# Side-chain swaps in a minibinder for an Acinetobacter adhesion domain

A tyrosine sits one residue from the end of our target, a fimbrial-type adhesion domain-containing protein from Acinetobacter. Its ring meets a 71-residue minibinder whose first strand pairs with a target strand.

Target: MKNITQYLVYGISLIYLTIVHVSYAQAPITPRFDIDSVNINLMGNVTEYTCGVSSSNLQKEIKLGTVLVKQLSTVGNQSTPVPIRFEMTNCPPSGTLTMSFNGVNDPVNADFLAISNVSNKAENVAIEIRDQDKKRLALGKKSQPFIADSSGKALAIFYANYITTQSSAKAGIANATATFSIEYQ

Starting binder: SIKMVSLDAEVENKDGETVPGRIDIAKQDDEIKAWLVAEDKGELQKIKLSEKQAKKILKAAPKEAAKILGI

A model of the two together, with the target as the first chain:
Amino acid sequence: MKNITQYLVYGISLIYLTIVHVSYAQAPITPRFDIDSVNINLMGNVTEYTCGVSSSNLQKEIKLGTVLVKQLSTVGNQSTPVPIRFEMTNCPPSGTLTMSFNGVNDPVNADFLAISNVSNKAENVAIEIRDQDKKRLALGKKSQPFIADSSGKALAIFYANYITTQSSAKAGIANATATFSIEYQ
Amino acid sequence: SIKMVSLDAEVENKDGETVPGRIDIAKQDDEIKAWLVAEDKGELQKIKLSEKQAKKILKAAPKEAAKILGI
Repeated sequence: MKNITQYLVYGISLIYLTIVHVSYAQAPITPRFDIDSVNINLMGNVTEYTCGVSSSNLQKEIKLGTVLVKQLSTVGNQSTPVPIRFEMTNCPPSGTLTMSFNGVNDPVNADFLAISNVSNKAENVAIEIRDQDKKRLALGKKSQPFIADSSGKALAIFYANYITTQSSAKAGIANATATFSIEYQ
Repeated sequence: SIKMVSLDAEVENKDGETVPGRIDIAKQDDEIKAWLVAEDKGELQKIKLSEKQAKKILKAAPKEAAKILGI
């Protein structure tokens, strides 16, 4: 055990910061475990986490802006990416997370999110979601990992933009809905 | 959100030294996932555990852990 030059004030205290767990270290409560040549003794302390997106981030409305049809005339043309911020809380420190996005796949390119099928919808466009490094993130695929800090918080920034799926996009309503999922790695 | 527990632990490193660590356990999509996390000589070490190992650890842990996970 240690505590800590600043820790030693308590003898065998695990915490200083400590607000989050303020227990002196004690003898292990269980026999030693052998897990693939790694010996582990459980100490008896249990900490609960509910790792997830903050409540203000549970439903997001992202404005992609207005884009001239000319800018989307050729397959693969992209509008300016708009950031999507996800703030995670109450995660284990140094925890690794990934995110994925799901929704109706575009019928021309399944990597993309289809716009809603309403009268007067835009044609030949879809929504591309990009990972934190701005590379395409296909629907249903795991993002690059992001890591929670020492306070159990994490920030992940993704991007969304329109993308032309067939020659000569047509103006119209271009709304879509996606869901997101997080996975602890 | 993901319900998780961390179990404080002591871990023996390759040199036979006892270092502080923890076991992080999550139940997600009906799957139990677990990781051994320890800092050894300033380096964070993280080892993914099998579901069998995770269940074995949960049987030895305080019953609160399984209760929190809904197991």

Every structure and binding effect here is a model's estimate, presumably sensible but never measured. Each mutant is compared with the template, the best design so far. Residues belong to the binder unless marked as the target's.

## Ser6Gly/Val11Ala/Val37Phe

Q: Ser6 pairs with target Thr47 and touches target Tyr49, Val11 grazes target Val38 and Asn39, and Val37 lacks steady contact. What do these swaps do?

A: Predicted affinity hardly moves. Gly6 keeps the backbone pairing but leaves target Tyr49, Ala11 meets target Phe33, and Phe37 reaches target Ser94. Gains and losses may cancel.

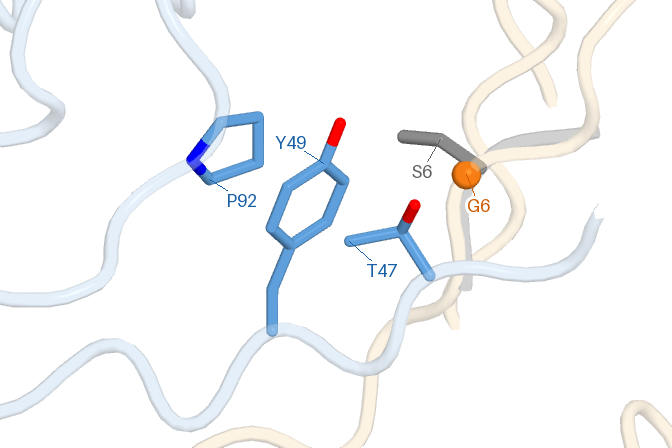
Ser6Gly near target Thr47 and Tyr49, with the old side chain gray, the new orange and target residues blue. In every panel, a dashed line is a polar contact in that particular model; the text counts only contacts that most of the models share.

## Glu10Gln/Arg22Tyr/Lys33Leu

Q: Glu10 pairs with target Asn41, Arg22 hydrogen-bonds to target Pro93's backbone, and Lys33 salt-bridges target Glu183. Are their charges dispensable?

A: Predicted affinity falls sharply, and no reliable binding geometry emerges. Leucine cannot form the salt bridge, one possible cause.

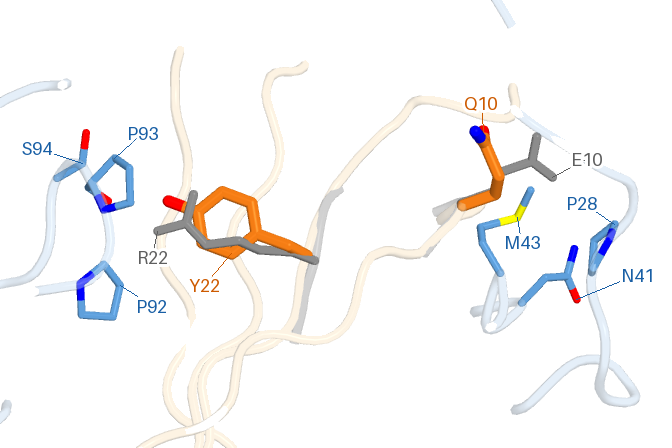
Glu10Gln/Arg22Tyr overlaid on the template's pose, near target Asn41, Met43 and Pro93.

## Leu7Phe/Lys46Asp/Leu49Val

Q: Leu7 rests against target Leu42 and Val46, Lys46 hydrogen-bonds to target Thr96 and Gln185, and Leu49 touches target Ile35. How does this mutant fare?

A: It is predicted to bind far more weakly, with its placement uncertain. Phenylalanine may crowd the strand, and aspartate cannot replace lysine as a hydrogen-bond donor.

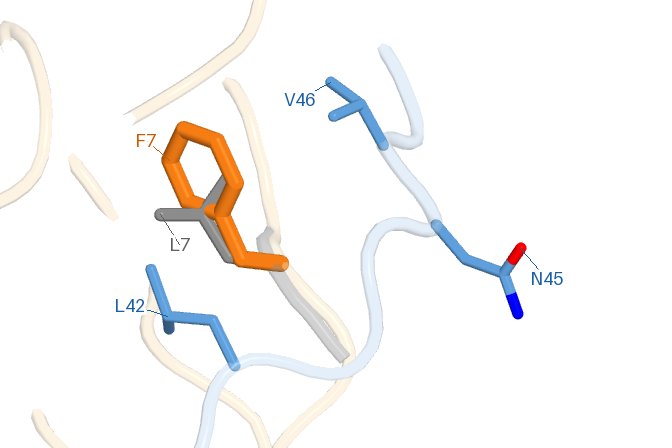
Leu7Phe beside target Leu42 and Val46.

## Pro20Lys/Ala65Val

Q: Pro20 has no steady target contact, while Ala65, in the second helix, touches target Val46. What changes?

A: Predicted affinity stays about level. Lys20 finds no partner and Val65 keeps the same one, suggesting room for modest growth.

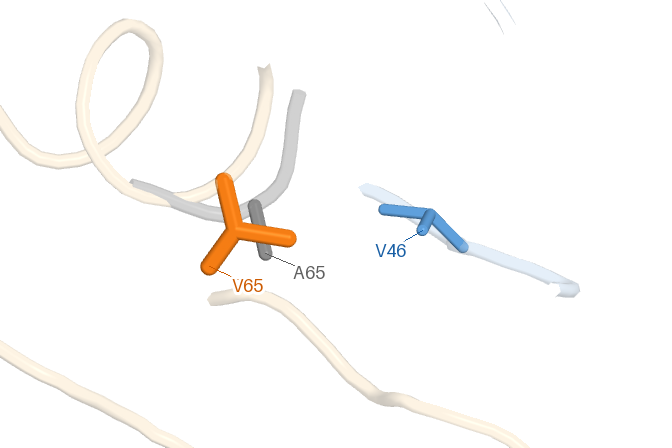
Ala65Val beside target Val46.

## Glu64Met/Ala65Trp

Q: Glu64 only brushes target Val46, which Ala65 contacts. What about larger hydrophobic groups here?

A: The pair is predicted to destabilize the complex severely, leaving no trustworthy pose. Since valine is tolerated at 65, tryptophan may simply be too big, though Met64 could contribute.

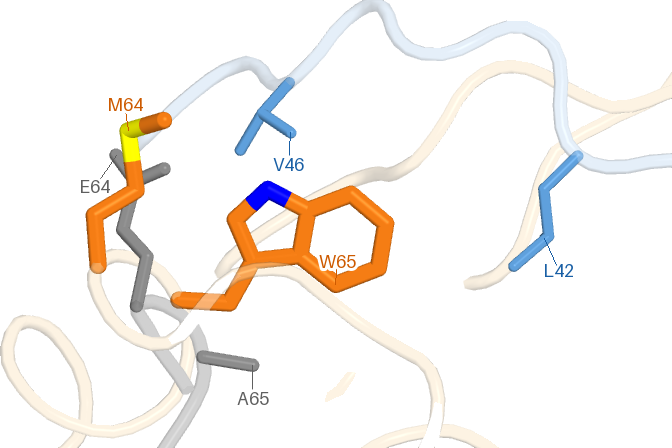
Glu64Met/Ala65Trp near target Leu42 and Val46.

## Ser6Gly/Asp8Glu/Gln28Arg

Q: Ser6 touches target Tyr49, Asp8 pairs with target Met43 and Asn45, and Gln28 hydrogen-bonds to the backbone of target Ile182 and Tyr184. What follows from swapping all three?

A: Predicted affinity rises, and this becomes the template. Arg28 salt-bridges target Glu183, Glu8 keeps the pairing, and Met4 and Arg22 engage target Tyr49. The new charge pair plausibly helps, but no swap is tested alone.

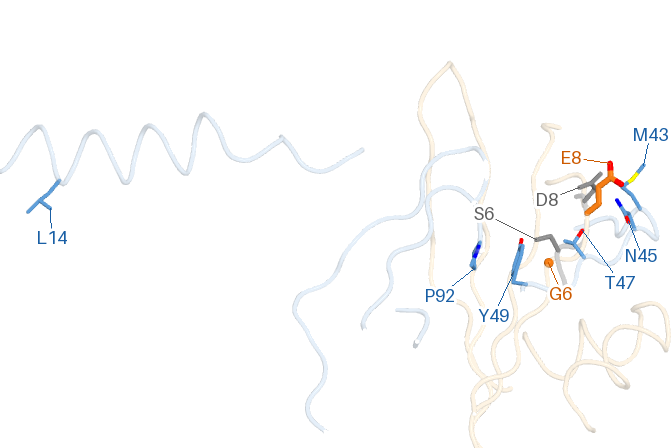
Ser6Gly/Asp8Glu along target Met43, Asn45, Thr47 and Tyr49.

## Lys14Ile/Asp40Ala/Lys48Leu

Q: Lys14 lies along target Arg32, Phe33 and Asp34, Asp40 salt-bridges that arginine, and Lys48 skims target Ile35. Do hydrophobic replacements suit this loop?

A: Much weaker binding is predicted. Ile14 shifts to target Ser37, Ala40 and Leu48 lack steady contacts, and Asp15 also loses its salt bridge to target Arg32. The charged loop probably needs polar partners.

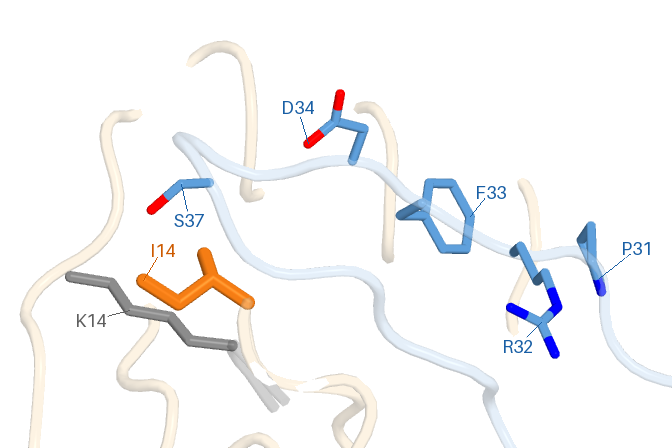
Lys14Ile with target Arg32, Phe33, Asp34 and Ser37.

## Glu10Arg/Asp15Pro

Q: Glu10 lies against target Met43, and Asp15 salt-bridges target Arg32. What happens without these acids?

A: The mutant is predicted to bind more weakly. Arg10 preserves the old contacts, but Pro15 makes none and Lys14 releases target Arg32 and Phe33, so the loop is the likelier culprit.

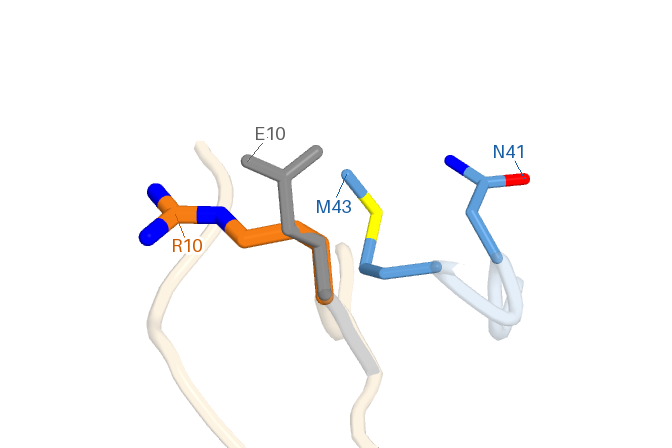
Glu10Arg beside target Asn41 and Met43.

## Glu12Lys/Ala38Asn

Q: Glu12 holds target Asn39 through backbone and side chain, while Ala38 touches target Phe33. How do these swaps play out?

A: Predicted affinity falls. Lys12 retains only the backbone pairing, and Asn38, Val11 and Asn13 lose target Phe33. A polar amide may suit that ring poorly.

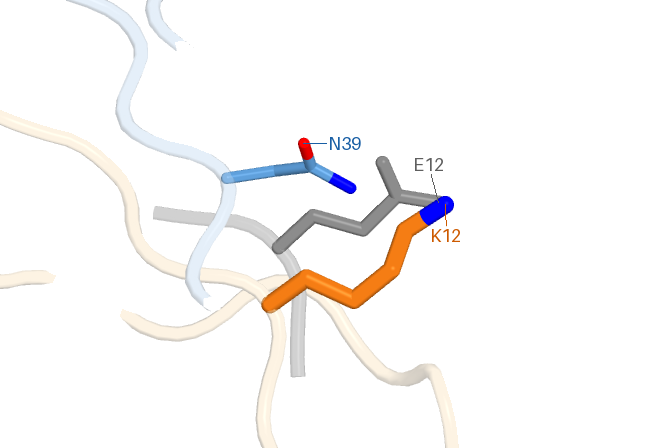
Glu12Lys beside target Asn39.

## Arg22Gln/Arg28Ile

Q: Arg22 hydrogen-bonds to target Tyr49 and Pro93, and Arg28 pairs with target Glu183. Can neutral residues stand in?

A: The swaps are predicted to destabilize the complex greatly. Gln22 keeps only target Tyr49, Ile28 has no steady partner, and Asp24 loses contacts with target Tyr49 and Tyr184. Arginine's reach and charge both seem useful.

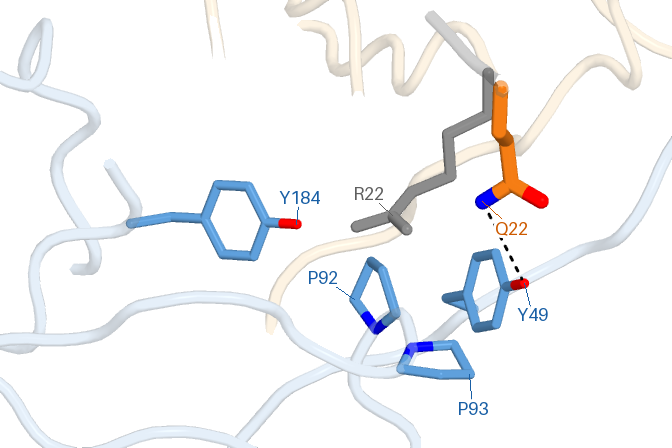
Arg22Gln among target Tyr49, Pro93 and Tyr184.

## Leu36Phe/Pro62Leu

Q: Leu36 contacts target Phe33, and Pro62, between the helices, sits against target Gly44 and Val46. Is there room for more bulk?

A: Predicted affinity plunges, and the binder cannot be placed reliably. Crowding or the loss of proline's rigidity could be responsible.

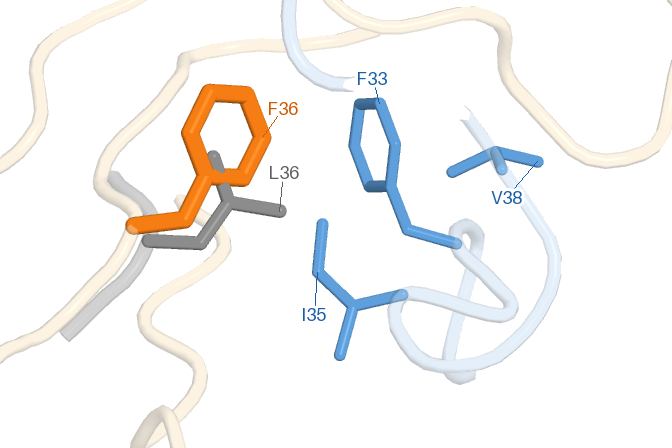
Leu36Phe near target Phe33, Ile35 and Val38.

## Glu12Tyr/Lys46Tyr

Q: Glu12 hydrogen-bonds to target Asn39, while Lys46 touches target Tyr184 and bonds to target Gln185's backbone. What do tyrosines offer?

A: Binding is predicted to be far weaker. Tyr12 keeps the strand pairing but loses the side-chain bond, and Tyr46 moves to target Gly95 and Thr96. Ring contacts apparently compensate poorly for hydrogen bonds.

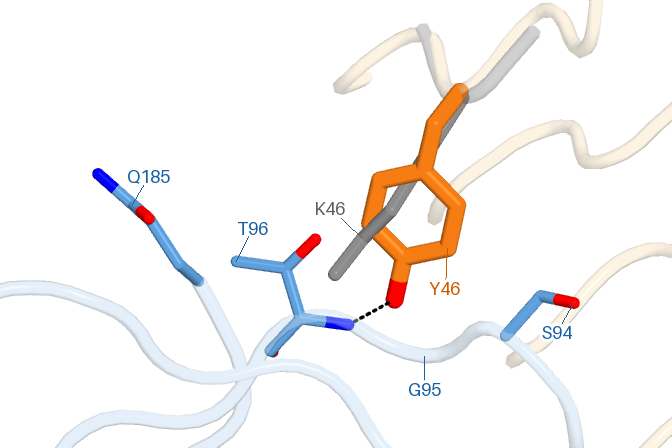
Lys46Tyr, with the old binder overlaid on the new pose, near target Gly95, Thr96 and Gln185.

## Val37Phe/Ala54Leu

Q: Val37 grazes target Tyr184, and Ala54, in the first helix, has no steady target contact. What does enlarging both do?

A: It is predicted to stabilize the complex, giving a new template. Phe37 reaches target Ser94 and Ala26 meets target Tyr184, while Leu54 stays off the interface. The first mutant also carried Phe37 without a net gain, so context or Leu54's internal packing may matter.

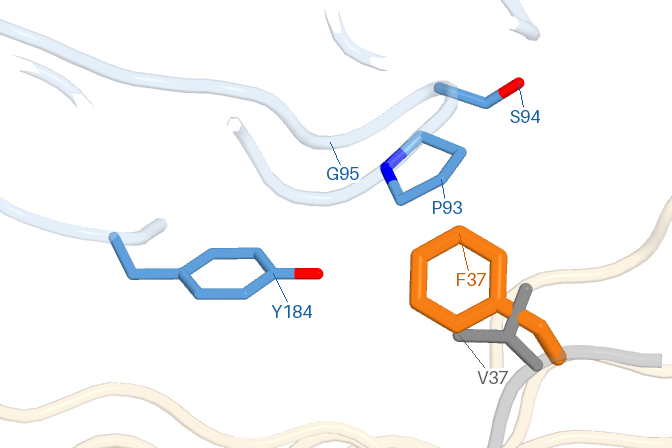
Val37Phe near target Ser94 and Tyr184.

## Ile2Lys/Gly6Ser

Q: Ile2 leans on target Ile182 and Glu183, and Gly6 pairs with target Thr47. What if lysine arrives and serine returns?

A: Predicted affinity drops steeply. Lys2 touches only target Ile182, and Ser6 regains target Tyr49 as Arg22 and Asp24 lose their hydrogen bonds to it. Serine may obstruct that network, though Lys2 clouds the comparison.

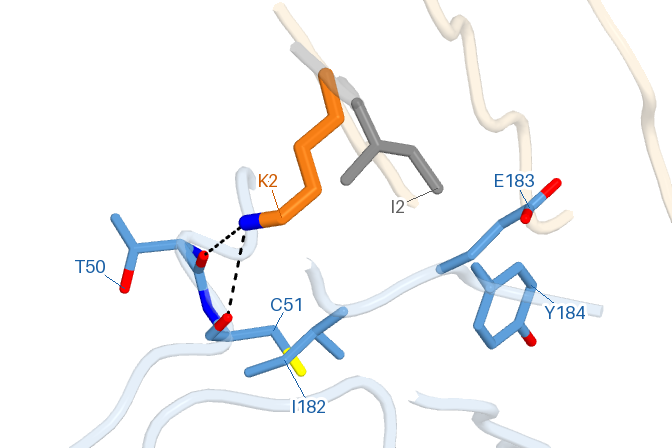
Ile2Lys near target Ile182, Glu183 and Tyr184.

## Glu10Val/Pro62Val

Q: Glu10 contacts target Asn41 and Met43, and Pro62 contacts target Gly44 and Val46. Can valine serve in both places?

A: This mutant is predicted to bind much more weakly. Val10 keeps its contacts, Val62 loses them, and Arg22 and Asp24 stop bonding to target Tyr49. Proline may help position the helices.

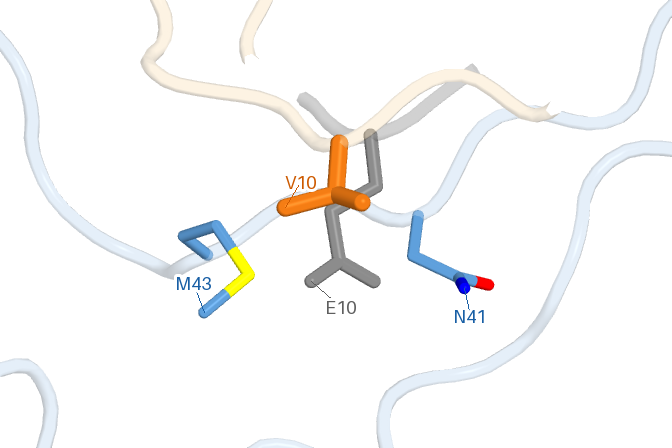
Glu10Val, with the old binder overlaid on the new pose, beside target Asn41 and Met43.

## Val5Leu/Gln53Met

Q: Val5 skims the target from Val46 to Tyr49, while Gln53 hydrogen-bonds to target Ile35's backbone. How do leucine and methionine compare?

A: Predicted affinity falls a long way. Leu5 contacts target Val46 and Glu48, but Met53 merely brushes the loop and Lys33 loses its salt bridge. Methionine's inability to replace the amide's hydrogen bond may contribute.

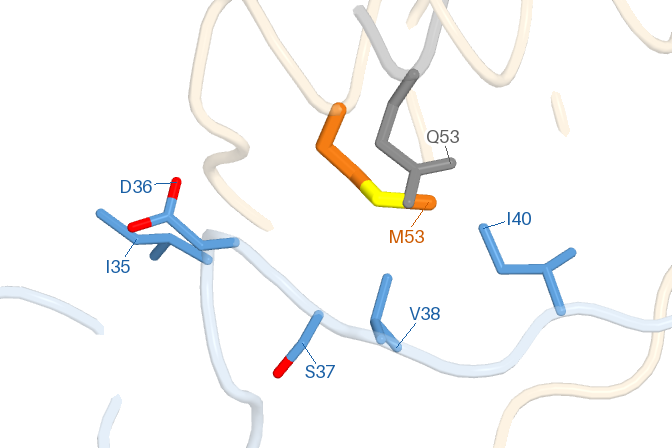
Gln53Met near target Ile35, Val38 and Ile40.

## What this target wants

The best design carries Ser6Gly/Asp8Glu/Gln28Arg/Val37Phe/Ala54Leu and is predicted to bind far more tightly than the start, with a confidently modelled interface.

Final binder: SIKMVGLEAEVENKDGETVPGRIDIAKRDDEIKAWLFAEDKGELQKIKLSEKQLKKILKAAPKEAAKILGI

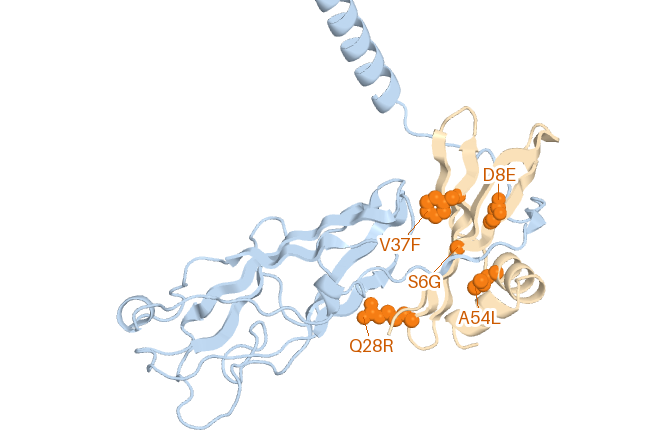
The final complex, with the target pale blue, the binder pale orange and the changed side chains as orange spheres.

Because the swaps come in groups, individual preferences are inferences. The predictions favor backbone pairing through binder positions 4, 6, 8, 10 and 12, with glycine at 6 leaving target Tyr49 to Arg22 and Asp24. Near the target's tail, they favor basic residues at 28 and 33 for target Glu183, and Lys46 for target Gln185's backbone.

They also favor moderate hydrophobic groups at 7, 36 and 38, a ring at 37 alongside Leu54, proline at 62 and a small residue at 65. Glu12 and Gln53 supply hydrogen bonds, while Lys14, Asp15 and Asp40 suit the loop around target Arg32. The changes to avoid are large rings at 7, 36 or 65, and trading those polar contacts for hydrophobic bulk.